# Nanobody design against a Katanobacteria Nudix hydrolase domain

## The starting design

The starting design was a 118-residue nanobody modelled against a Nudix hydrolase domain-containing protein from Katanobacteria. Every structure here, and every gain or loss in binding, is a computational estimate rather than a measurement.

Target sequence: MVRKSPTLAVRAVISRRSYKVLLLQRTNSRTHGPGLWEVPGGMIQSGEPIVVALKREIKEETGLIIYPRSAEPLTFVSPASSEDRLVELIFRCKRVRGEKVKLSPEHQAFRWVKVEAALDLKLTPTARELMEFLLE

Starting nanobody: QVQLVETGGGLVQPGGSLKLSCAASGSLSSFLMIGWYRQAPGKQRELVATMVSGFPPTSEDSVKGRFTISRDNAKNTVYLQMNSLKPEDTAVYYCNALARYIRGKNYWGQGTQVTVSS

Computed backbone of the complex, before any changes:
């Protein structure tokens, strides 16, 4: 039996007072979605536990530290194309440590933004779907 | 609407084993992800083990090598095999399911108590 090579990603909706969430702006040089705003996260490495991957990606992209006990499942987003086999698991994270967001080279800006105001940004398709989900 | 019912908790000595069950009111194929969480007294709930459809199951670092998630599709039941139990494993254990339908709606069981004590 041939096993498929699945692609699994994790993203964190990191909340702050006044119903603000953290969004990151992809650099203008990115091949996909240059300059678009997205929710922090990335691909799970082979065999990597889910919350471990979430903590690693958030630390790498923002310098923030997610407590494993604060990651609650929220929803998922999957691209329309089934051939990609991409599944993005979305967690709500209410408690993080870190004084300031420190971006990696993959992003050029960050914002703490109310969900309804986030829809005025140029969002990746995943981020737009997620912001709309949160407003429901 | 999905109902999840956990059973199999109880009192066990350190080093012992328990097998928890999570019976779902519908087919397990309707879920993208099924997971076991636990909440110890005075602590926040934490993920313990996960089964995501189409991916190998995983256990988080705190229980790696000791706890294994599995499923029986015919019985619509998910299991947590817990071996080499320690006092720090004392907690209420919850089943959680993320549905494929209705934008990944979440369901939680009511929990089952596991107590590891001499």
């Amino acid at each position: 039996m041939v096993r498929k090579s699945p692609t699994l990603a994790v993203r964190a909706v990191i909340s702050r007072r006044s119903y603000k969430v953290l969004l990151l702006q992809r650099t203008n040089s990115r091949t996909h979605g240059p300059g678009l705003w997205e929710v922090p996260g990335g691909m799970i490495q082979s065999g990597e536990p889910i919350v471990v991957a979430l903590k690693r990606e958030i630390k790498e992209e923002t310098g923030l530290i997610i407590y494993p006990r604060s990651a609650e499942p929220l929803t998922f987003v999957s691209p329309a194309s089934s051939e990609d086999r991409l599944v993005e698991l979305i967690f709500r994270c209410k408690r993080v440590r870190g004084e300031k967001v420190k971006l990696s080279p993959e992003h050029q800006a960050f914002r703490w933004v109310k969900v309804e105001a986030a829809l005025d940004l140029k969002l990746t398709p995943t981020a737009r779907e997620l912001m709309e989900f949160l407003l429901e | 609407q999905v109902q999840l019912v956990e059973t199999g908790g109880g009192l066990v000595q350190p080093g012992g084993s328990l097998k928890l069950s999570c019976a779902a009111s519908g087919s397990l194929s309707s879920f993208l992800m099924i997971g076991w969480y636990r909440q110890a007294p005075g602590k926040q709930r934490e993920l313990v083990a996960t089964m995501v459809s189409g991916f190998p199951p995983t256990s988080e670092d705190s229980v790696k090598g000791r706890f294994t998630i599995s499923r029986d599709n015919a019985k619509n039941t998910v299991y947590l095999q817990m071996n080499s139990l320690k006092p720090e494993d004392t907690a209420v254990y919850y089943c959680n399911a993320l549905a494929r339908y209705i934008r990944g709606k979440n369901y939680w069981g009511q929990g089952t108590q596991v107590t590891v004590s001499s």

Residues are numbered sequentially along each chain, not by an antibody scheme.

The nanobody used both its loops and its framework. CDR3 lay along a target strand, with Leu98 against the target's Thr75 and Phe76, and Asn106 hydrogen-bonded to the backbone of Pro73 and Leu74. Its Arg103 formed a salt bridge with target Glu136. Leu32 in CDR1 met target Phe76 and Val87, while Phe55 in CDR2 covered target Pro6, Thr7 and Leu8. In the framework, Tyr37 and Trp108 rested on target Pro73, and Glu46 paired with target Arg69.

Each candidate was made from the working design, the best up to that point, and compared with it.

## Thr58Ile and Gly104Leu

With isoleucine in place of Thr58 and leucine in place of Gly104, predicted binding was sharply reduced. Thr58 had only grazed target residues 48–50, and Gly104 the strand at 74–76. The candidate had no reliable pose, so any crowding by the larger side chains is conjecture.

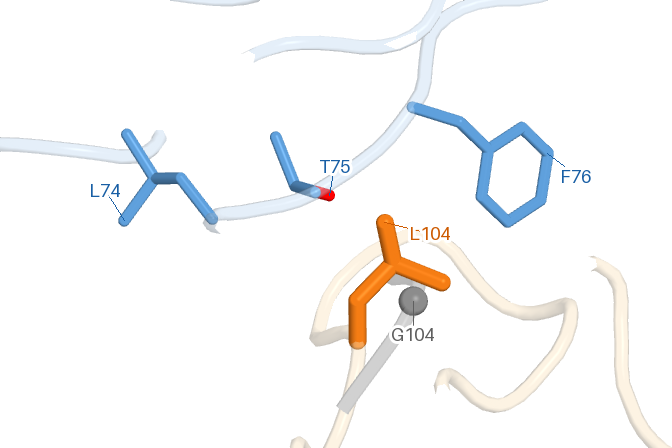
Leucine in place of Gly104, overlaid on the earlier pose near target Leu74, Thr75 and Phe76, with the old residue gray, the new one orange and the target's residues blue. Each close-up shows one of several predicted models, with close polar atoms joined by dashes; the text goes by what most predictions agree on, which may be fewer bonds.

## Leu32Phe and Asn106Gly

Phenylalanine in place of Leu32, with glycine in place of Asn106, was expected to give a much weaker binder. No dependable pose emerged. Glycine could not supply asparagine's side-chain hydrogen bonds, and a rigid ring may have fitted poorly against target Phe76 and Val87.

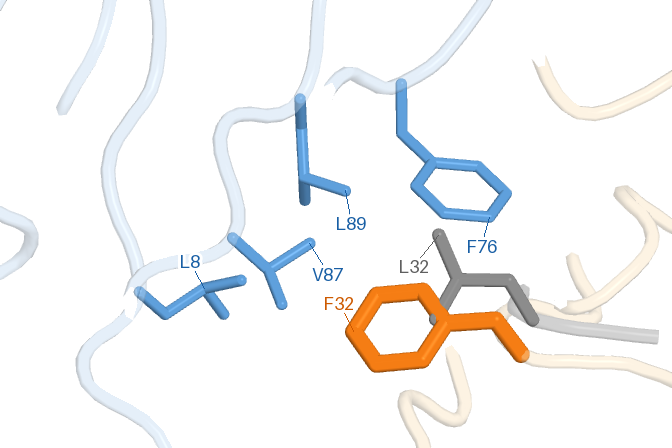
Phenylalanine in place of Leu32, with target Leu8, Phe76, Val87 and Leu89.

## Arg100Leu and Gly104Thr

Leucine in place of Arg100 and threonine in place of Gly104 were together predicted to destabilize the complex severely. Both original residues had only brushed the target near Phe76. With the new pose uncertain, the contacts did not explain the loss.

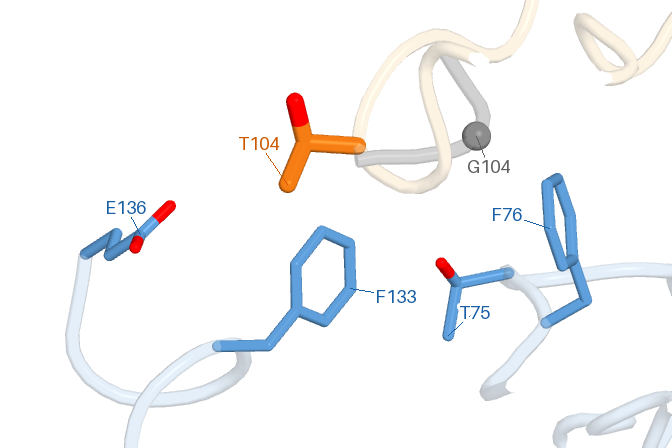
Threonine in place of Gly104, with target Thr75, Phe76, Phe133 and Glu136.

## Leu98Arg and Arg100Lys

The candidate with arginine in place of Leu98 and lysine in place of Arg100 was predicted to bind far more weakly. It could not be placed with confidence. Lysine preserved the charge at 100, but arginine brought a new charge where leucine had lain against target Thr75 and Phe76, plausibly the more disruptive change.

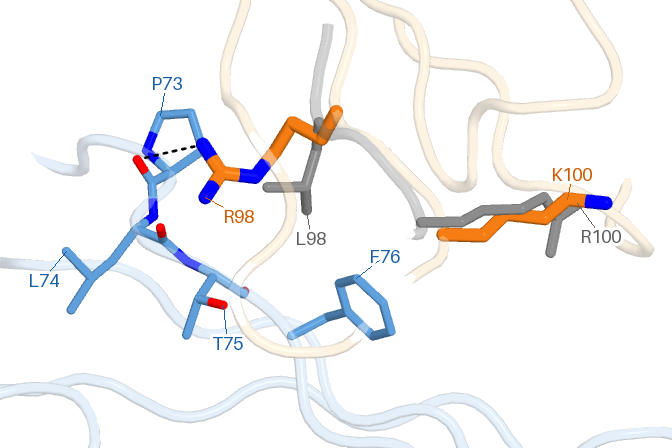
Arginine in place of Leu98 and lysine in place of Arg100, beside target residues Pro73 to Phe76.

## Met33Trp and Thr58Pro

With tryptophan in place of Met33 and proline in place of Thr58, predicted binding was improved, and this became the working design. Methionine had hardly reached target Pro73 and Leu89, whereas the broad indole ring packed against Ile50, Pro73 and Phe91. Pro58 only skimmed target Pro49. In the framework, Tyr37 gained a hydrogen bond to the backbone of target Ala71, and Leu47 met target Arg69. Better filling of a hydrophobic patch is a likely explanation, though proline may also have helped.

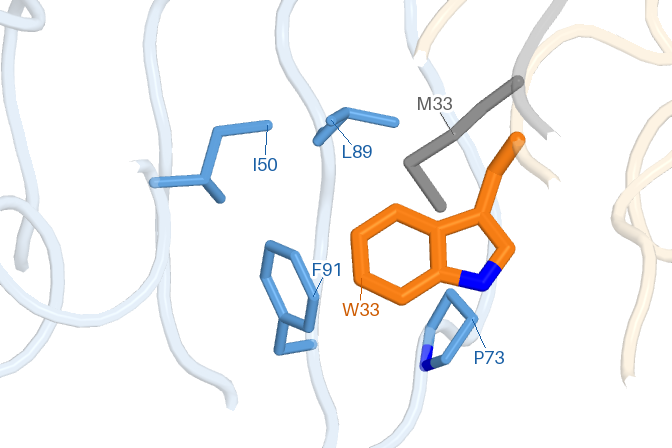
Tryptophan in place of Met33, with target Ile50, Pro73, Leu89 and Phe91.

## Arg100Leu and Asn106Met

Leucine in place of Arg100 and methionine in place of Asn106 were predicted to stabilize the complex, and both were carried forward. Leu100 settled against target Phe76, which arginine had scarcely touched. Met106 traded a hydrogen bond to the backbone of target Pro73 for packing on that residue, while Leu32 lost a contact with target Leu89. Nonpolar side chains seemed to suit this strand. Leu100 had also been in the Thr104 candidate, casting suspicion on the threonine there.

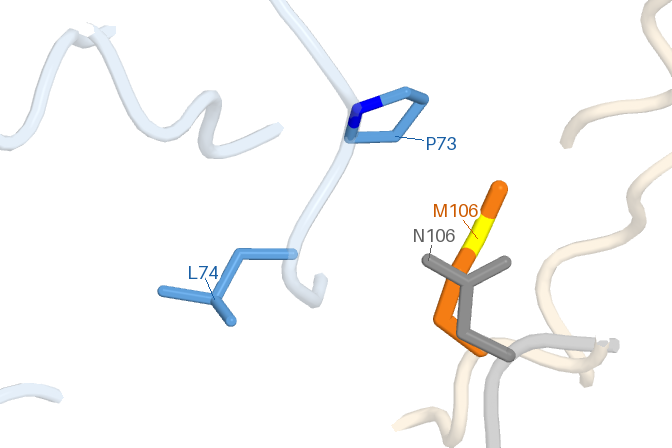
Methionine in place of Asn106, with target Pro73 and Leu74.

## Tyr101Leu and Gly104Asp

Leucine in place of Tyr101, with aspartate in place of Gly104, was expected to make a far weaker binder. No credible pose was found. Tyr101 had been marginal to the interface, but the backbone of Gly104 now hydrogen-bonded to target Thr75. An acidic group there, near target Glu136, may have been unfavorable.

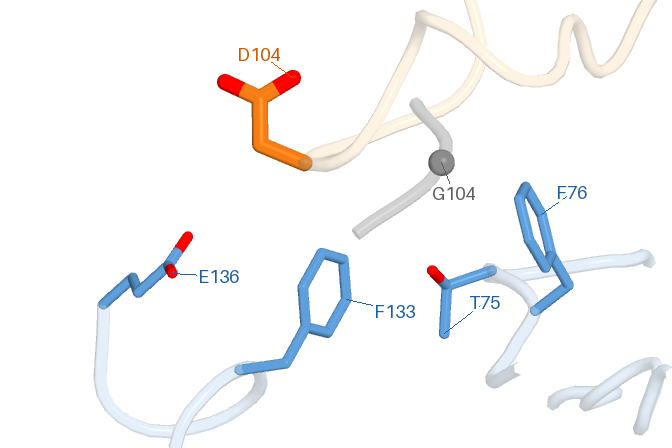
Aspartate in place of Gly104, overlaid on the earlier pose with target Thr75, Phe76, Phe133 and Glu136.

## Leu98Val and Gly104Lys

With valine in place of Leu98 and lysine in place of Gly104, predicted binding was greatly reduced. Lys104 kept the backbone bond to target Thr75, packed against Phe76 and added a salt bridge to Glu129. Tyr37 also gained contact with target Pro73. The shorter Val98 held on to target Phe76 but lost Thr75. That loss may have mattered, but these mostly favorable-looking contacts did not account for so large a drop.

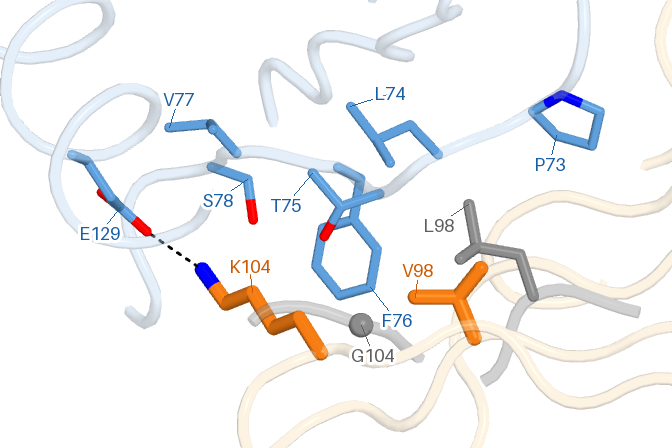
Lysine in place of Gly104 and valine in place of Leu98, with target Thr75, Phe76 and Glu129 among the residues drawn.

## Gly54Glu and Arg103Thr

Glutamate in place of Gly54 and threonine in place of Arg103 were predicted to destabilize the complex strongly, leaving no reliable pose. Gly54 had merely brushed target Ser5. Arg103 had bonded through its backbone to target Thr75, lain against Glu132 and Phe133, and formed salt bridges with Glu132 and Glu136. Threonine had neither the reach nor the charge for those bridges.

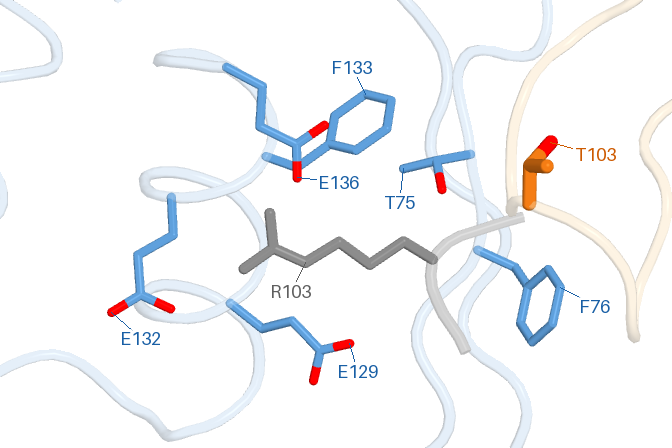
Threonine in place of Arg103, overlaid on the earlier pose near target Glu132, Phe133 and Glu136.

## Gly54Gln and Arg103Val

The candidate with glutamine in place of Gly54 and valine in place of Arg103 was predicted to bind much more weakly. Its pose was also uncertain. Since glutamine is neutral, added negative charge at 54 could not explain both results. Losing arginine's salt bridges was a plausible shared cause, although both candidates also lost a flexible glycine.

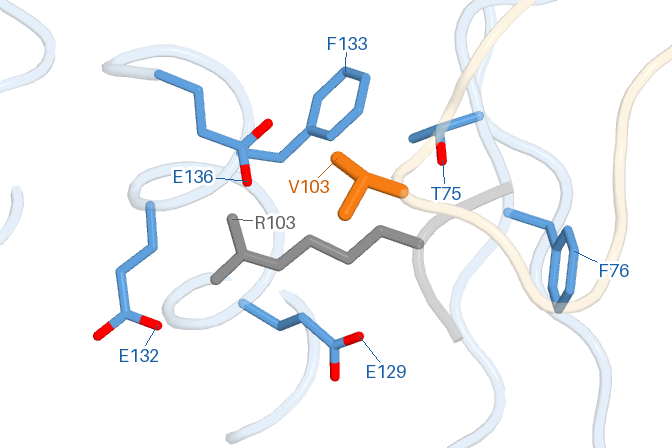
Valine in place of Arg103, overlaid on the earlier pose near target Glu132, Phe133 and Glu136.

## Phe55Tyr and Leu100Ser

With tyrosine in place of Phe55 and serine in place of Leu100, the nanobody was predicted to bind more tightly, and it became the working design. Phenylalanine had covered target residues 6–8. Tyrosine, with its added hydroxyl, hydrogen-bonded to the backbone of target Leu8 and packed against Leu8, Ile44 and Ile50. Binder Tyr37 and Pro58 gained contacts with target Pro73 and Val51, respectively, while Leu32 lost target Val87. Ser100 gave up most of the contact with target Phe76, suggesting that packing from this position was dispensable.

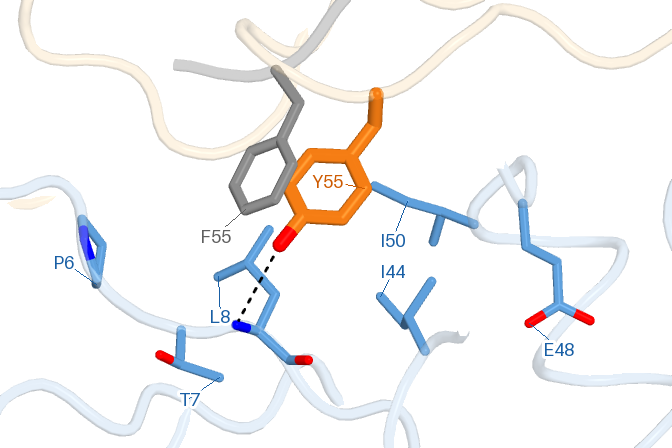
Tyrosine in place of Phe55, with the old binder overlaid on the new pose near target Leu8, Ile44 and Ile50.

## Trp33Met and Pro58Ile

Methionine in place of Trp33 and isoleucine in place of Pro58 left predicted binding much reduced. Methionine kept target Phe91 but lost Pro73, and position 58 moved from target Val51 to Pro49 and Ile50. Tyr37 lost its bond to target Ala71, and Leu47 and Val52 lost their packing on target Val51 and Ile50. New hydrogen bonds from Gly54 and Tyr55 to target Ser5 and Pro6 apparently did not compensate.

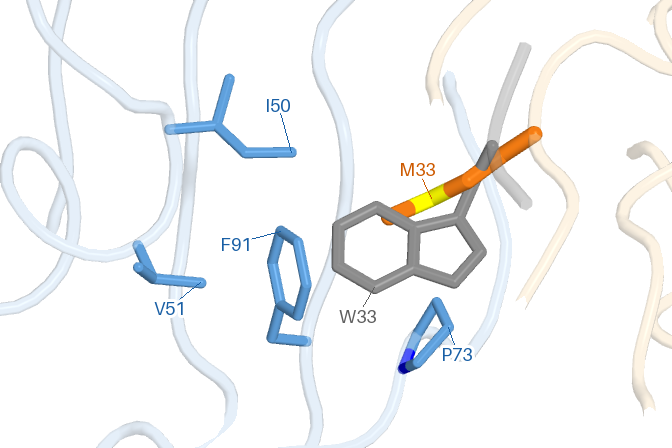
Methionine in place of Trp33, with target Ile50, Val51, Pro73 and Phe91.

## Ser100Asp and Gly104Ala

Aspartate in place of Ser100, with alanine in place of Gly104, was expected to yield a much weaker binder. No trustworthy pose resulted. Even a methyl group might have disturbed the backbone that bonded to target Thr75, but a new charge near target Phe76 could equally have been responsible.

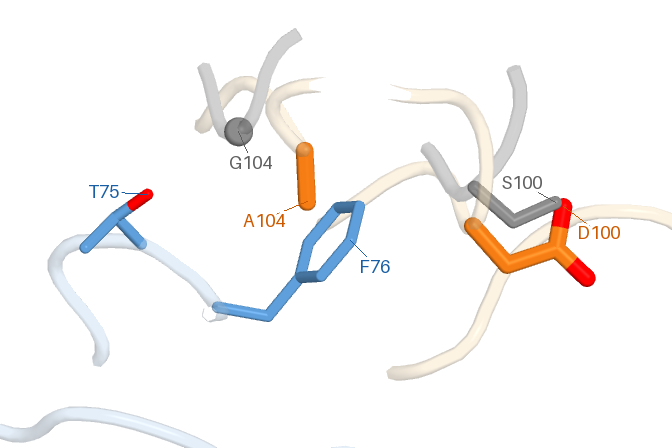
Alanine in place of Gly104 and aspartate in place of Ser100, overlaid on the earlier pose with target Thr75 and Phe76.

## Tyr55Ile and Ala99Val

Isoleucine in place of Tyr55 and valine in place of Ala99 were predicted to destabilize the complex substantially. Ile55 touched target Leu8, Ile44 and Pro49, but lost Ile50 and the hydrogen bond to Leu8. Its neighbor Pro56 came away from target Glu48 and Pro49. Val99, like alanine, hardly met target Phe76, so the visible losses centered on CDR2.

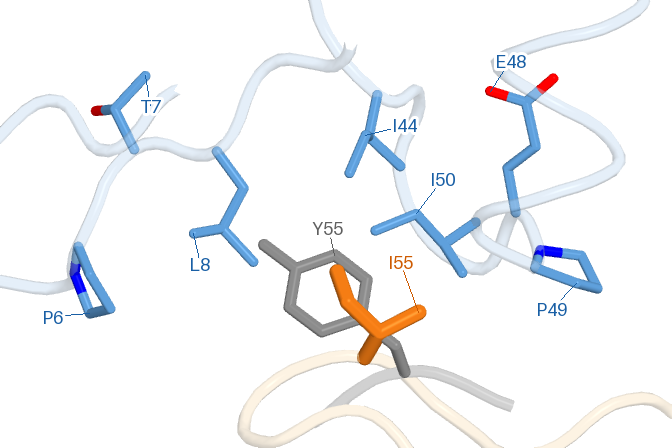
Isoleucine in place of Tyr55, with target Leu8, Ile44, Pro49 and Ile50 among the residues drawn.

## Tyr55Leu and Pro58Ile

With leucine in place of Tyr55 and isoleucine in place of Pro58, far weaker binding was predicted. Leucine retained target Leu8 and Ile50, but lost Ile44 and had no hydroxyl to bond with. Ile58 gave up the packing on target Val51, and Pro56 lost the target loop from Gly47 to Pro49. Hydrophobic bulk alone seemed insufficient to hold CDR2 in place.

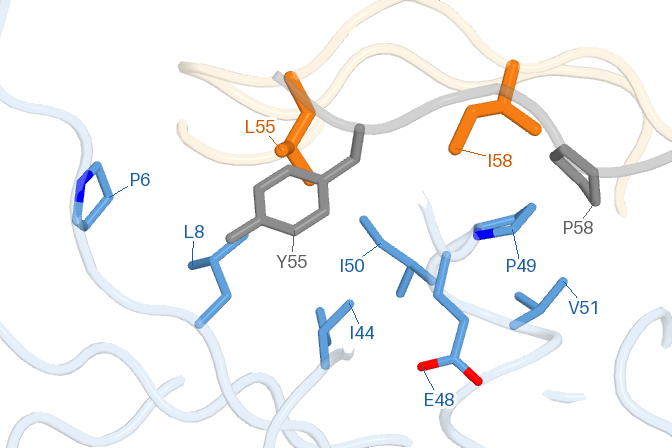
Leucine in place of Tyr55 and isoleucine in place of Pro58, near target Leu8, Ile44, Ile50 and Val51.

## Tyr55Phe and Pro58Ile

Phenylalanine in place of Tyr55, with isoleucine in place of Pro58, was expected to be a far weaker binder. The pose shifted, leaving the ring on target Pro6 and Leu8 without its hydrogen bond. Ile58 only grazed target Ile50. Trp33 gained target Leu89, but Leu47 lost target Val51, and Pro56 lost target Gly47 and Glu48.

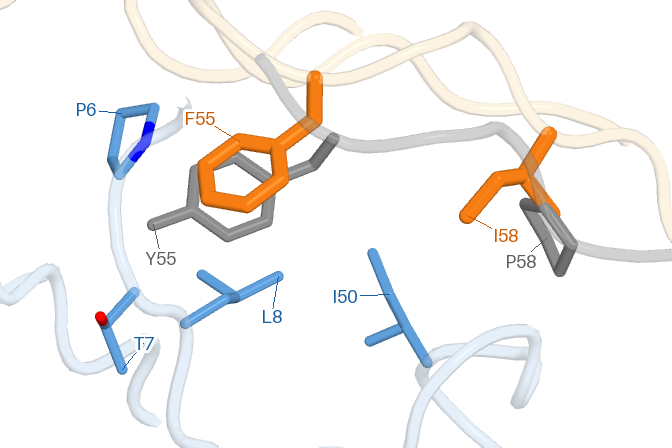
Phenylalanine in place of Tyr55 and isoleucine in place of Pro58, with the old binder overlaid on the new pose near target Pro6, Leu8 and Ile50.

## Tyr55Phe and Leu98His

With phenylalanine in place of Tyr55 and histidine in place of Leu98, predicted binding was heavily reduced. The pose shifted, and Phe55 again lay on target Pro6 and Leu8 with no hydrogen bond. His98 kept leucine's contacts and added a bond to the backbone of target Leu74, while Val52 gained target Leu89. However, Tyr37 and Arg45 lost target Glu72, and Pro56 lost target Gly47. Every replacement of Tyr55 had cost Pro56 some contacts, suggesting that the hydroxyl helped position the loop.

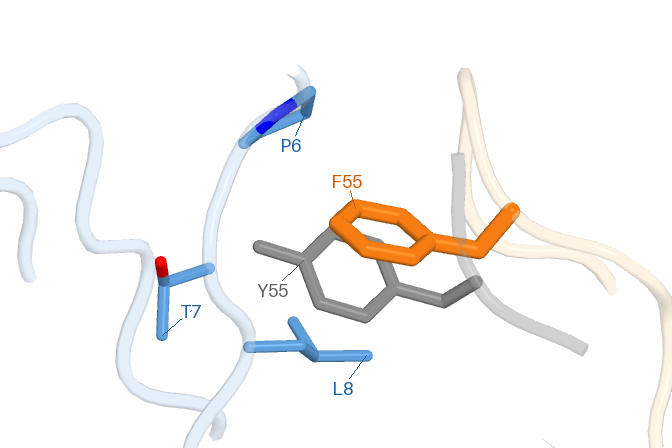
Phenylalanine in place of Tyr55, with the old binder overlaid on the new pose near target Pro6, Thr7 and Leu8.

## The final design and what the target favors

The best design overall carried Trp33, Tyr55, Pro58, Ser100 and Met106. It was predicted to bind far more tightly than the starting design, and its interface was modelled with confidence.

Final nanobody: QVQLVETGGGLVQPGGSLKLSCAASGSLSSFLWIGWYRQAPGKQRELVATMVSGYPPPSEDSVKGRFTISRDNAKNTVYLQMNSLKPEDTAVYYCNALASYIRGKMYWGQGTQVTVSS

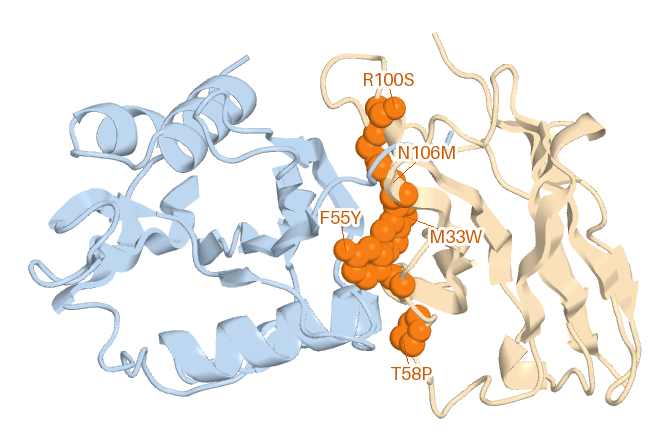
The final complex, with the target pale blue, the binder pale orange and the side chains that differ from the start as orange spheres.

Changes always came in pairs, so preferences at single positions are inferences. The predictions favored nonpolar coverage of the target strand from Pro73 to Phe76: a large aromatic at binder position 33 to span Pro73 and Phe91, leucines at 32 and 98 against Phe76, and methionine at 106 over Pro73 and Leu74. In CDR2 they favored tyrosine at 55, whose ring met target Leu8, Ile44 and Ile50 and whose hydroxyl could reach the Leu8 backbone. Prolines at 56 and 58 covered the target's Gly47–Pro49 loop and Val51.

Complementary charges completed the modelled interface, with binder Arg103 paired to target Glu136, Arg45 to target Glu72, and Glu46 and Glu60 to target Arg69. Position 100 was more tolerant, with both leucine and serine appearing in improved candidates.

The predictions argued against replacing Gly104, whose backbone bonded to target Thr75, and against exchanging Leu98 or Tyr55. They also disfavored isoleucine at 58, and short, neutral residues at 103 combined with the loss of Gly54. An extra salt bridge or hydrogen bond was not enough to improve predicted binding when established contacts were lost alongside it.